Student: The target is a DUF5333 domain-containing protein from Methyloceanibacter.

Target sequence: MRLEARHFGLWGLLVAGAGLMGTQADAAISLAVALKNYYAEYEIVQQCARRSQLTVEDVETAGTAMAAIEKYYFGRDDGLNKAHLKNQAIADKNYSFKILERSGESGFRPYCQMSLNELLRKATEVGTPASTQ

Starting minibinder: EEEEEEEEAEELKKKIKKLFKNFAKYFKEKAEKSNDPKESYFLDFALEVAEIFQEEFEEGETKEEYEYLFNMAERNFNKFFRYLLQ

Predicted complex (target, then binder):
């Protein structure tokens, strides 16, 4: 009955709790970190296209998604420092690719598609009129 | 004040070390049980990433470094879990 919740839910709960509930006490910091993380996914998508793991069309689709995500976060806090967050996101992308290079190229393609999917999922979430935070 | 911050950083480090170990164990066990070569291949990659984060975390010294590494790992492992669940 609760076998799935026991096997995955405990581990997923710990990760989700740390990311959603337990480690974020300050909403303003959470908004800035969240937006920076999506900028990092967009940077990853762009780098993936340079490495021929995604297409130019994928980058254009990601750009549209990122614009919607930006609008959502700046709509909640228009004092967010776009340039600063983008610089942090570039550093995050560089770190991610250093890790990927150590782990070998076997994970590059699914990793690239995961980053695109994260942007698309978030853009859909924030583009739904009844979906608000 | 300084002693409390050092204790907080030490406790955070212990929690994160346990979290990375648990992720590595999870990915390893799931890879061993998988009958899908694509899934098994991805799980081996996820295991390697978890081990690399563990190494990077051990080299960290400050609360800010631990928080950065935790956020990076959390985002990546949440993506990995979503991928595994479709």
């Amino acid at each position: 009955m609760r076998l799935e919740a026991r096997h995955f839910g405990l581990w997923g709960l710990l990760v989700a709790g740390a990311g959603l509930m337990g480690t974020q006490a300050d909403a303003a910091i959470s908004l800035a970190v969240a937006l920076k993380n999506y900028y990092a996914e967009y940077e990853i998508v762009q780098q993936c296209a340079r490495r021929s793991q995604l297409t130019v069309e994928d980058v254009e689709t990601a750009g549209t998604a990122m614009a919607a995500i930006e609008k959502y976060y700046f709509g909640r806090d228009d004092g967010l420092n776009k340039a600063h967050l983008k610089n942090q996101a570039i550093a995050d992308k560089n770190y991610s690719f250093k890790i990927l290079e150590r782990s070998g190229e076997s994970g590059f393609r699914p990793y690239c598609q995961m980053s695109l999917n994260e942007l698309l999922r978030k853009a859909t979430e924030v583009g739904t009129p009844a979906s608000t935070q | 004040e300084e002693e409390e911050e050092e204790e907080e950083a030490e406790e955070l480090k212990k929690k994160i070390k346990k979290l990375f170990k648990n992720f590595a164990k999870y990915f390893k066990e799931k890879a061993e049980k998988s009958n899908d070569p694509k899934e098994s291949y991805f799980l081996d990659f996820a295991l390697e990433v978890a081990e690399i984060f563990q190494e990077e975390f051990e080299e960290g010294e400050t609360k800010e470094e631990y928080e950065y590494l935790f956020n990076m790992a959390e985002r990546n492992f949440n993506k990995f879990f979503r991928y595994l669940l479709q």

Tutor: Every structure here, and every gain, loss or lack of change in binding, is computed rather than measured.

Student: What does L19->Y/R82->K do to the binder?

Tutor: Predicted affinity falls. Y19 only grazes target L13, while K82 keeps arginine's salt bridge to target E118 and still sits near the like-charged R121. The binder shifts, and its K79 stops packing against target E41 and E118. That may be the cost, though neither mutation can be singled out.

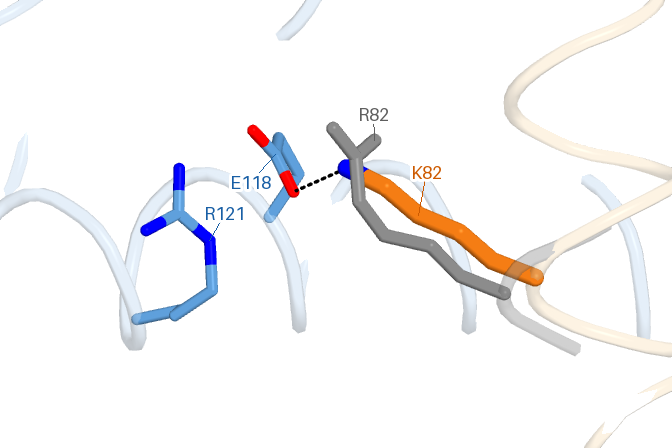
R82->K beside target E118 and R121, with the old side chain gray, the new one orange and target residues blue. Throughout, dashed lines are the polar contacts of just the one model drawn; the text goes by what most predictions agree on, which may be fewer bonds.

Student: And E56->M/E74->D?

Tutor: This is a poorer predicted binder, with no reliable placement on the target. E56, in the binder's second helix, had hydrogen-bonded to target Y95 and formed a salt bridge with R102. Methionine can replace neither bond. Since E74 only brushed target V15, losing E56 is the likelier cause.

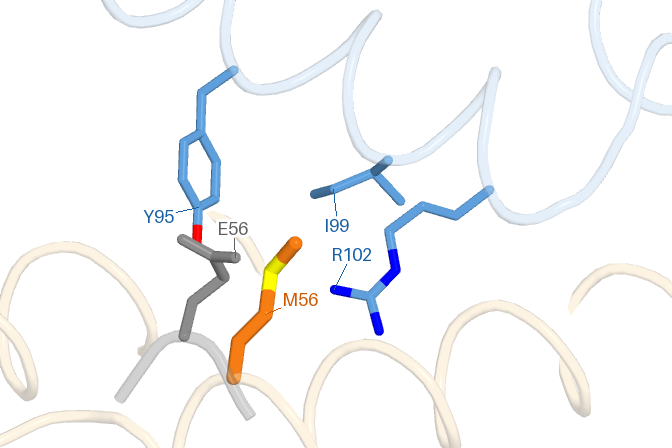
E56->M with target Y95, I99 and R102.

Student: How does F45->Y/Q86->I fare?

Tutor: It scores below the parent sequence. F45, also in the second helix, rests against target L100, S103, G107 and Y111. Tyrosine adds a hydrogen bond to the G107 backbone but loses S103, and binder V49 and F80 lose packing on target I99 and Y111. I86 gives up a faint touch on target R121. The added hydroxyl may fit this site poorly.

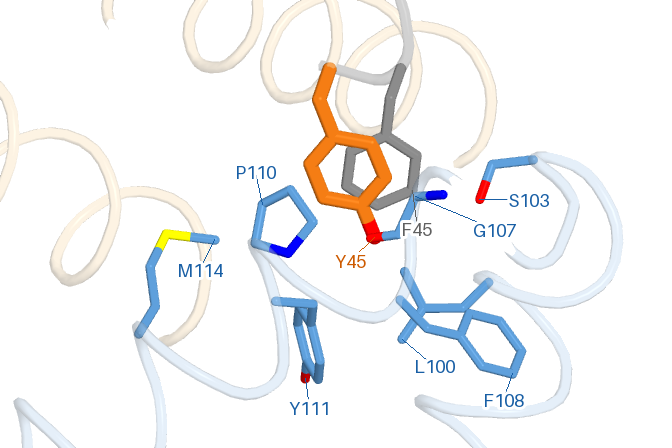
F45->Y among target L100, S103, G107 and Y111.

Student: What about F45->N/L85->F?

Tutor: Predicted affinity falls sharply, and no dependable pose emerges. Small, polar asparagine probably cannot fill the space of the F45 ring. However, L85 had packed against target F8, so its replacement may contribute too.

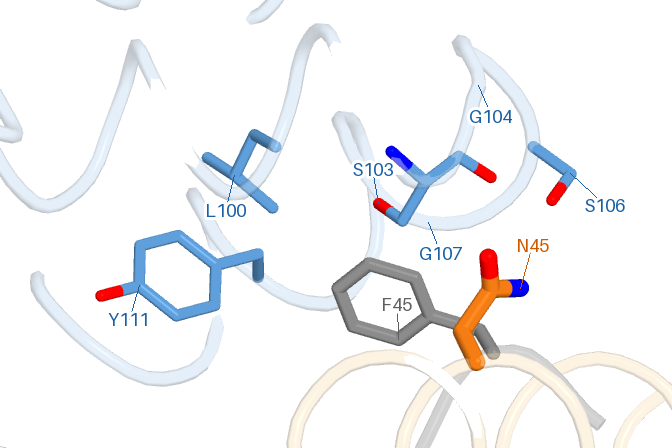
F45->N laid onto the parent sequence's pose, near target L100, S103, G107 and Y111.

Student: What happens with M72->N?

Tutor: It is predicted to boost binding, and becomes the parent sequence. Methionine, in the binder's third helix, merely packed against target D92 and Y95. Asparagine keeps Y95 and hydrogen-bonds to D92, so an amide seems a better neighbor for that carboxylate. Binder Y68 loses its own bond to D92, but R75 gains packing on target A40 and a hydrogen bond to S96.

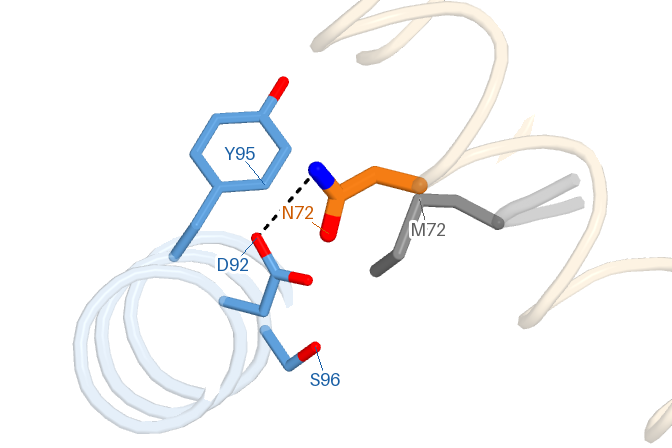
M72->N with target D92, Y95 and S96.

Student: And R75->H?

Tutor: The variant is predicted to bind far more weakly. Arginine packs along target N37, A40 and E41, with a salt bridge to E41 and a hydrogen bond to S96. Shorter, mostly uncharged histidine manages only N37 packing and a hydrogen bond to E41. Binder Y68 regains its bond to target D92, but N76 loses packing on Y111. Both reach and charge appear to matter.

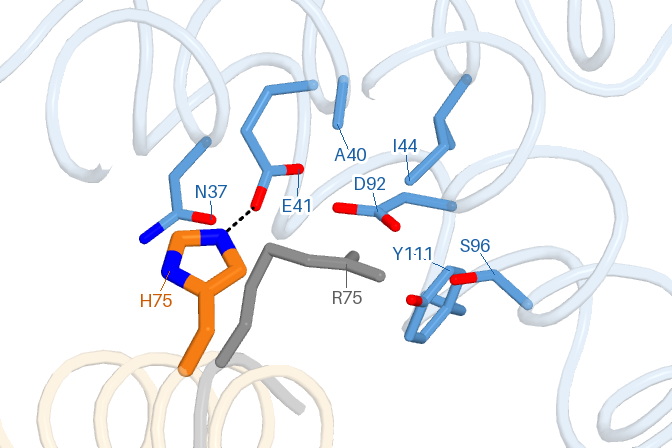
R75->H near target N37, A40, E41 and S96.

Student: How does F23->Y/F53->Y/Y68->F turn out?

Tutor: Predicted affinity rises, so all three enter the parent sequence. Position 23 has no lasting contact before or after. Y53 keeps target I99 but leaves Y95, while F68 packs on D92 as well as Y95. In the shifted pose, binder N72 adds hydrogen bonds to target S96 and the D92 backbone, and E56 picks up I99 as V49 loses it. The richer bonding may explain the gain, but no single mutation can claim it.

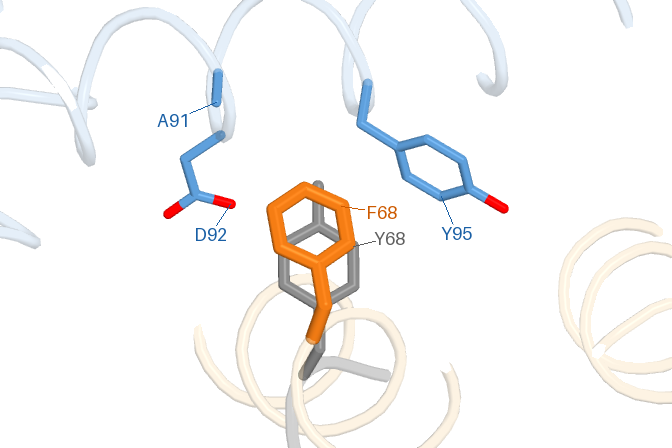
Y68->F beside target A91, D92 and Y95.

Student: What does V49->N do?

Tutor: Predicted affinity is about unchanged, so V49 stays. Valine only skimmed target I99 and S103, whereas asparagine packs on S103 and hydrogen-bonds to it. Meanwhile, binder N76 loses contacts with target S96 and Y111, and R82 loses packing on E118, which may cancel the benefit.

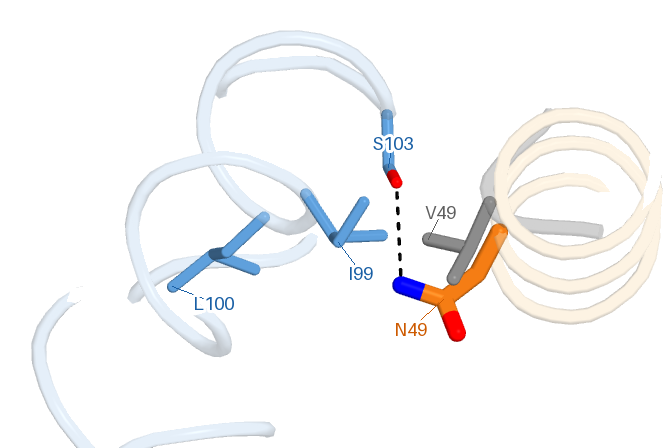
V49->N near target I99, L100 and S103.

Student: And F70->M/N72->Y?

Tutor: It scores far below the parent sequence. Y72 packs on target D92 and Y95 and bonds to S96, but both hydrogen bonds to D92 disappear. Despite gains elsewhere, binder E56 loses its bond to target Y95, and R75 leaves A40. F70 had hardly touched target W11, so I suspect the bulky ring at 72.

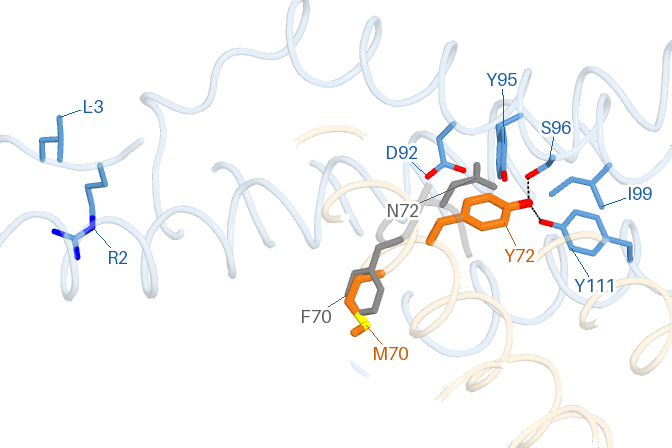
N72->Y and F70->M, with target residues including D92, Y95 and S96.

Student: What comes of E48->S/I52->V?

Tutor: This is a better predicted binder, and both mutations are carried forward. S48 still packs on target S103, and V52 on I99, R102 and S103. Smaller side chains might let the helices settle together more easily, but the contacts don't explain the gain. Binder R82 even loses packing on target E118.

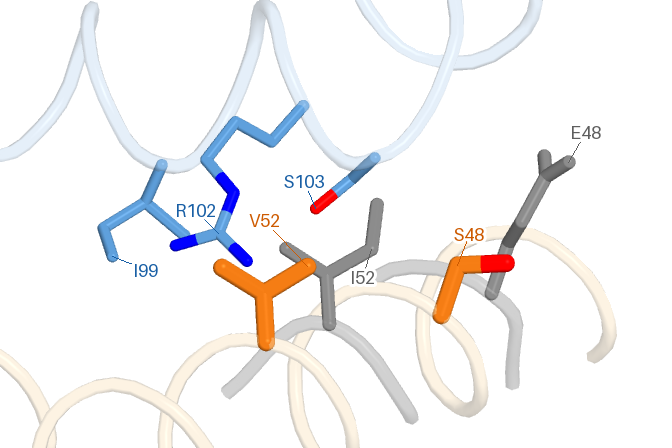
I52->V and E48->S facing target I99, R102 and S103.

Student: What about E8->M/K15->E/N71->E?

Tutor: It scores level with the parent sequence, which stays. None of these positions had a lasting contact. Now M8 packs on target E4, E15 bonds to H7 and rests on W11, and E71 packs on V33 and forms salt bridges with R2, R6 and K36. Such peripheral contacts may be too exposed to water to add much.

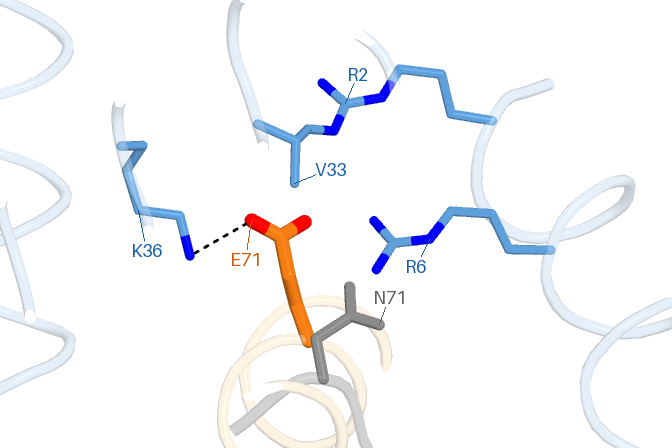
N71->E with target R2, R6, V33 and K36.

Student: And Y53->S/F80->Y/L85->Y?

Tutor: The combination is predicted to diminish binding greatly. Serine barely reaches target I99, where the Y53 ring had packed. Y80 keeps target Y111 and M114, and position 85 still has no stable partner. Binder E56 loses its bond to target Y95, and N72 its bonds to S96 and the D92 backbone. Removing the ring at 53 may unsettle that region, though the added hydroxyls could also matter.

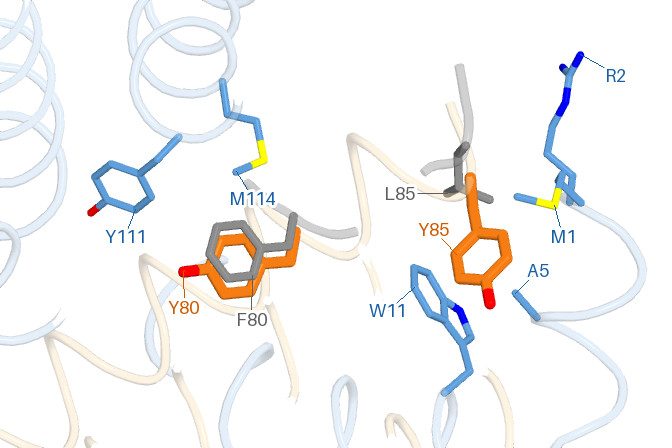
F80->Y and L85->Y, with target residues including Y111 and M114.

Student: How does F42->T/F45->L/Q86->M do?

Tutor: It is predicted to bind more weakly. T42 retains target M114 and M86 gains N117, but L45 makes only glancing contacts in place of the ring's packing on L100, S103 and G107. Binder S48 also leaves target S103, while Y41 and V49 gain contacts. Every replacement of F45 so far accompanies a loss, suggesting that phenylalanine fits best, although none comes alone.

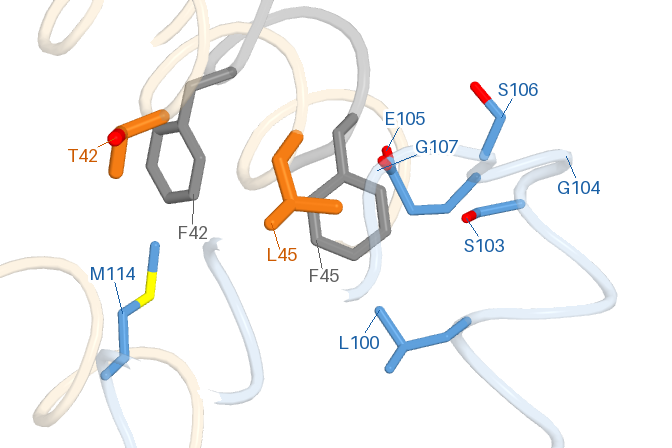
F45->L and F42->T near target L100, S103, G107 and M114.

Student: What about K15->E/N71->E, keeping E8?

Tutor: Predicted affinity holds steady. E15 finds no lasting partner this time, while E71 packs on target V33 and pairs with K36.

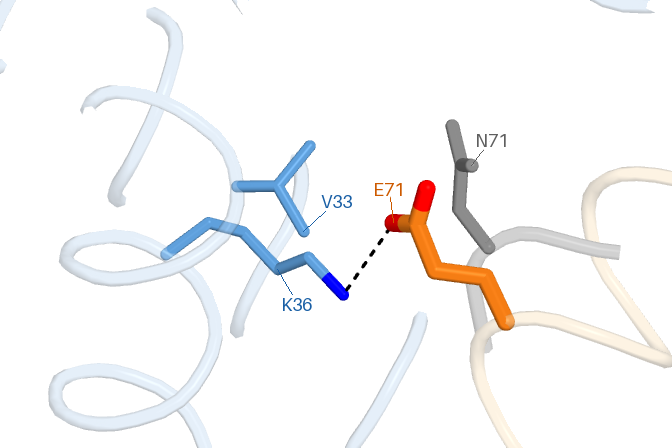
N71->E beside target V33 and K36.

Student: And K15->E alone?

Tutor: It scores about the same as the parent sequence. E15 just brushes target R2, and binder F81 picks up target L14. The charge at this first-helix position seems unimportant.

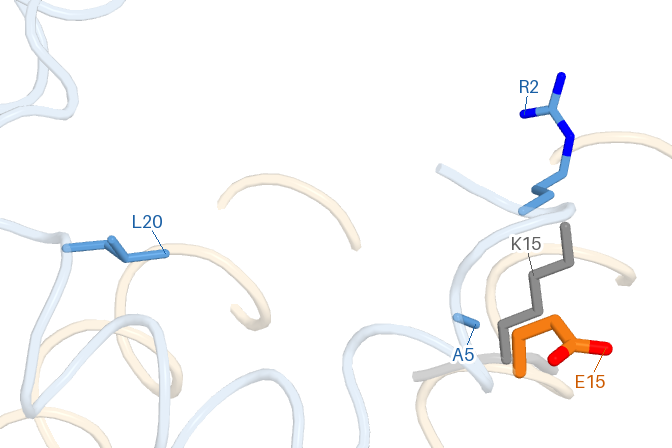
K15->E near target R2, A5 and L20.

Student: And N71->E alone?

Tutor: Predicted binding hardly moves. The contacts with target V33 and K36 return, so neither glutamate was hiding a benefit from the other. Burying charges costs favorable contact with water, which may offset the salt bridge.

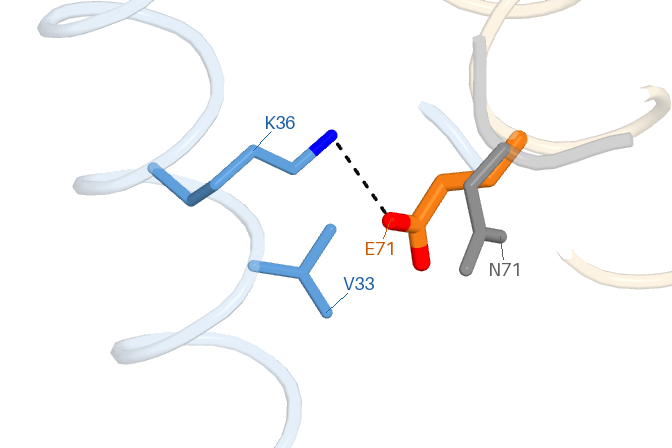
N71->E with target V33 and K36.

Student: What does K63->L do?

Tutor: It has no clear effect on predicted affinity, so K63 stays. Neither side chain holds a contact with the target. Binder L12 and I16 meet target W11 in the shifted pose, without evident benefit.

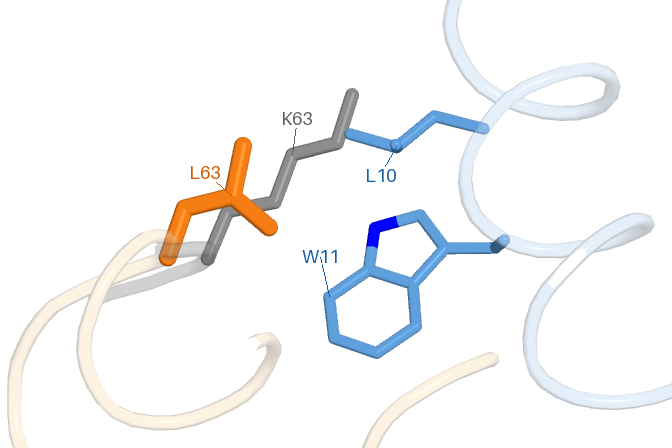
K63->L near target L10 and W11, with the old binder laid onto the new pose.

Student: And F70->G?

Tutor: It scores on a par with the parent sequence and is not kept. F70 has no stable contact, and glycine only grazes target L10 and W11. That this ring is dispensable supports N72->Y as the cause of the earlier drop.

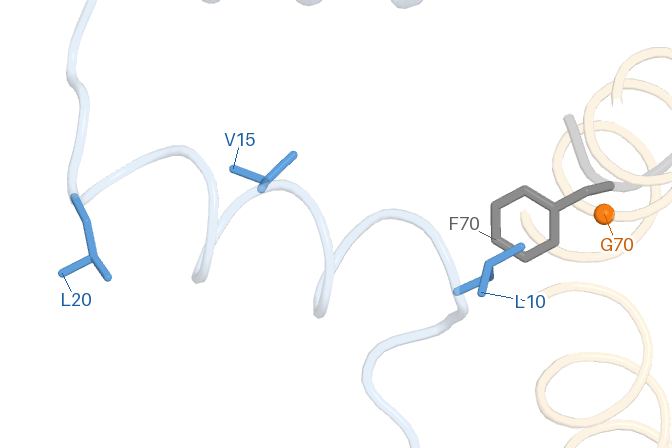
F70->G near target L10, V15 and L20.

Student: Which design is best overall?

Tutor: The one carrying F23->Y/E48->S/I52->V/F53->Y/Y68->F/M72->N. It is a far better predicted binder than the starting design, with a confidently modelled interface.

Final sequence: EEEEEEEEAEELKKKIKKLFKNYAKYFKEKAEKSNDPKESYFLDFALSVAEVYQEEFEEGETKEEYEFLFNNAERNFNKFFRYLLQ

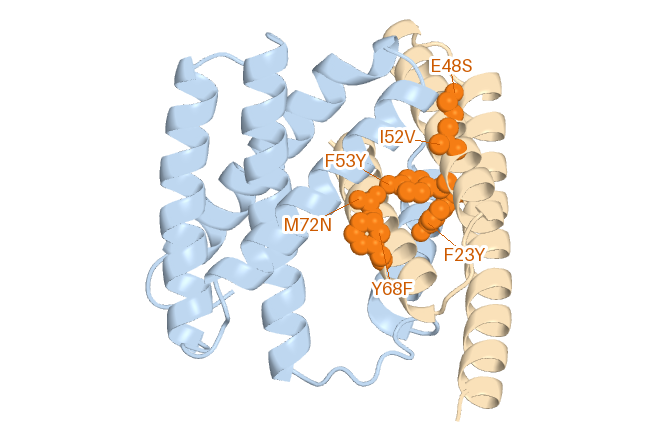
The final complex, with the target pale blue, the binder pale orange and side chains that differ from the start as orange spheres.

Student: So what does this target want from a binder?

Tutor: The predictions favor an interface carried by the binder's second and third helices. Single mutations give the clearest evidence: a compact amide at 72 bonding to target D92 and S96, and a long, positive arginine at 75 reaching E41. Binder N76, K79 and R82 extend this polar network to target Y111, S115 and E118.

Combined mutations suggest keeping phenylalanine at 45 against target L100, S103 and G107, a ring at 53 on I99, and glutamate at 56 for Y95 and R102. Smaller residues at 48 and 52 are favored together. Binder F68 rests on target Y95, while F42, F80 and Y83 cover M114.

The predictions argue against shortening R75 and, less directly, against replacing F45, removing the charge at 56 or putting a bulky ring at 72. Extra contacts from positions 8, 15, 49 and 71 bring no clear predicted gain.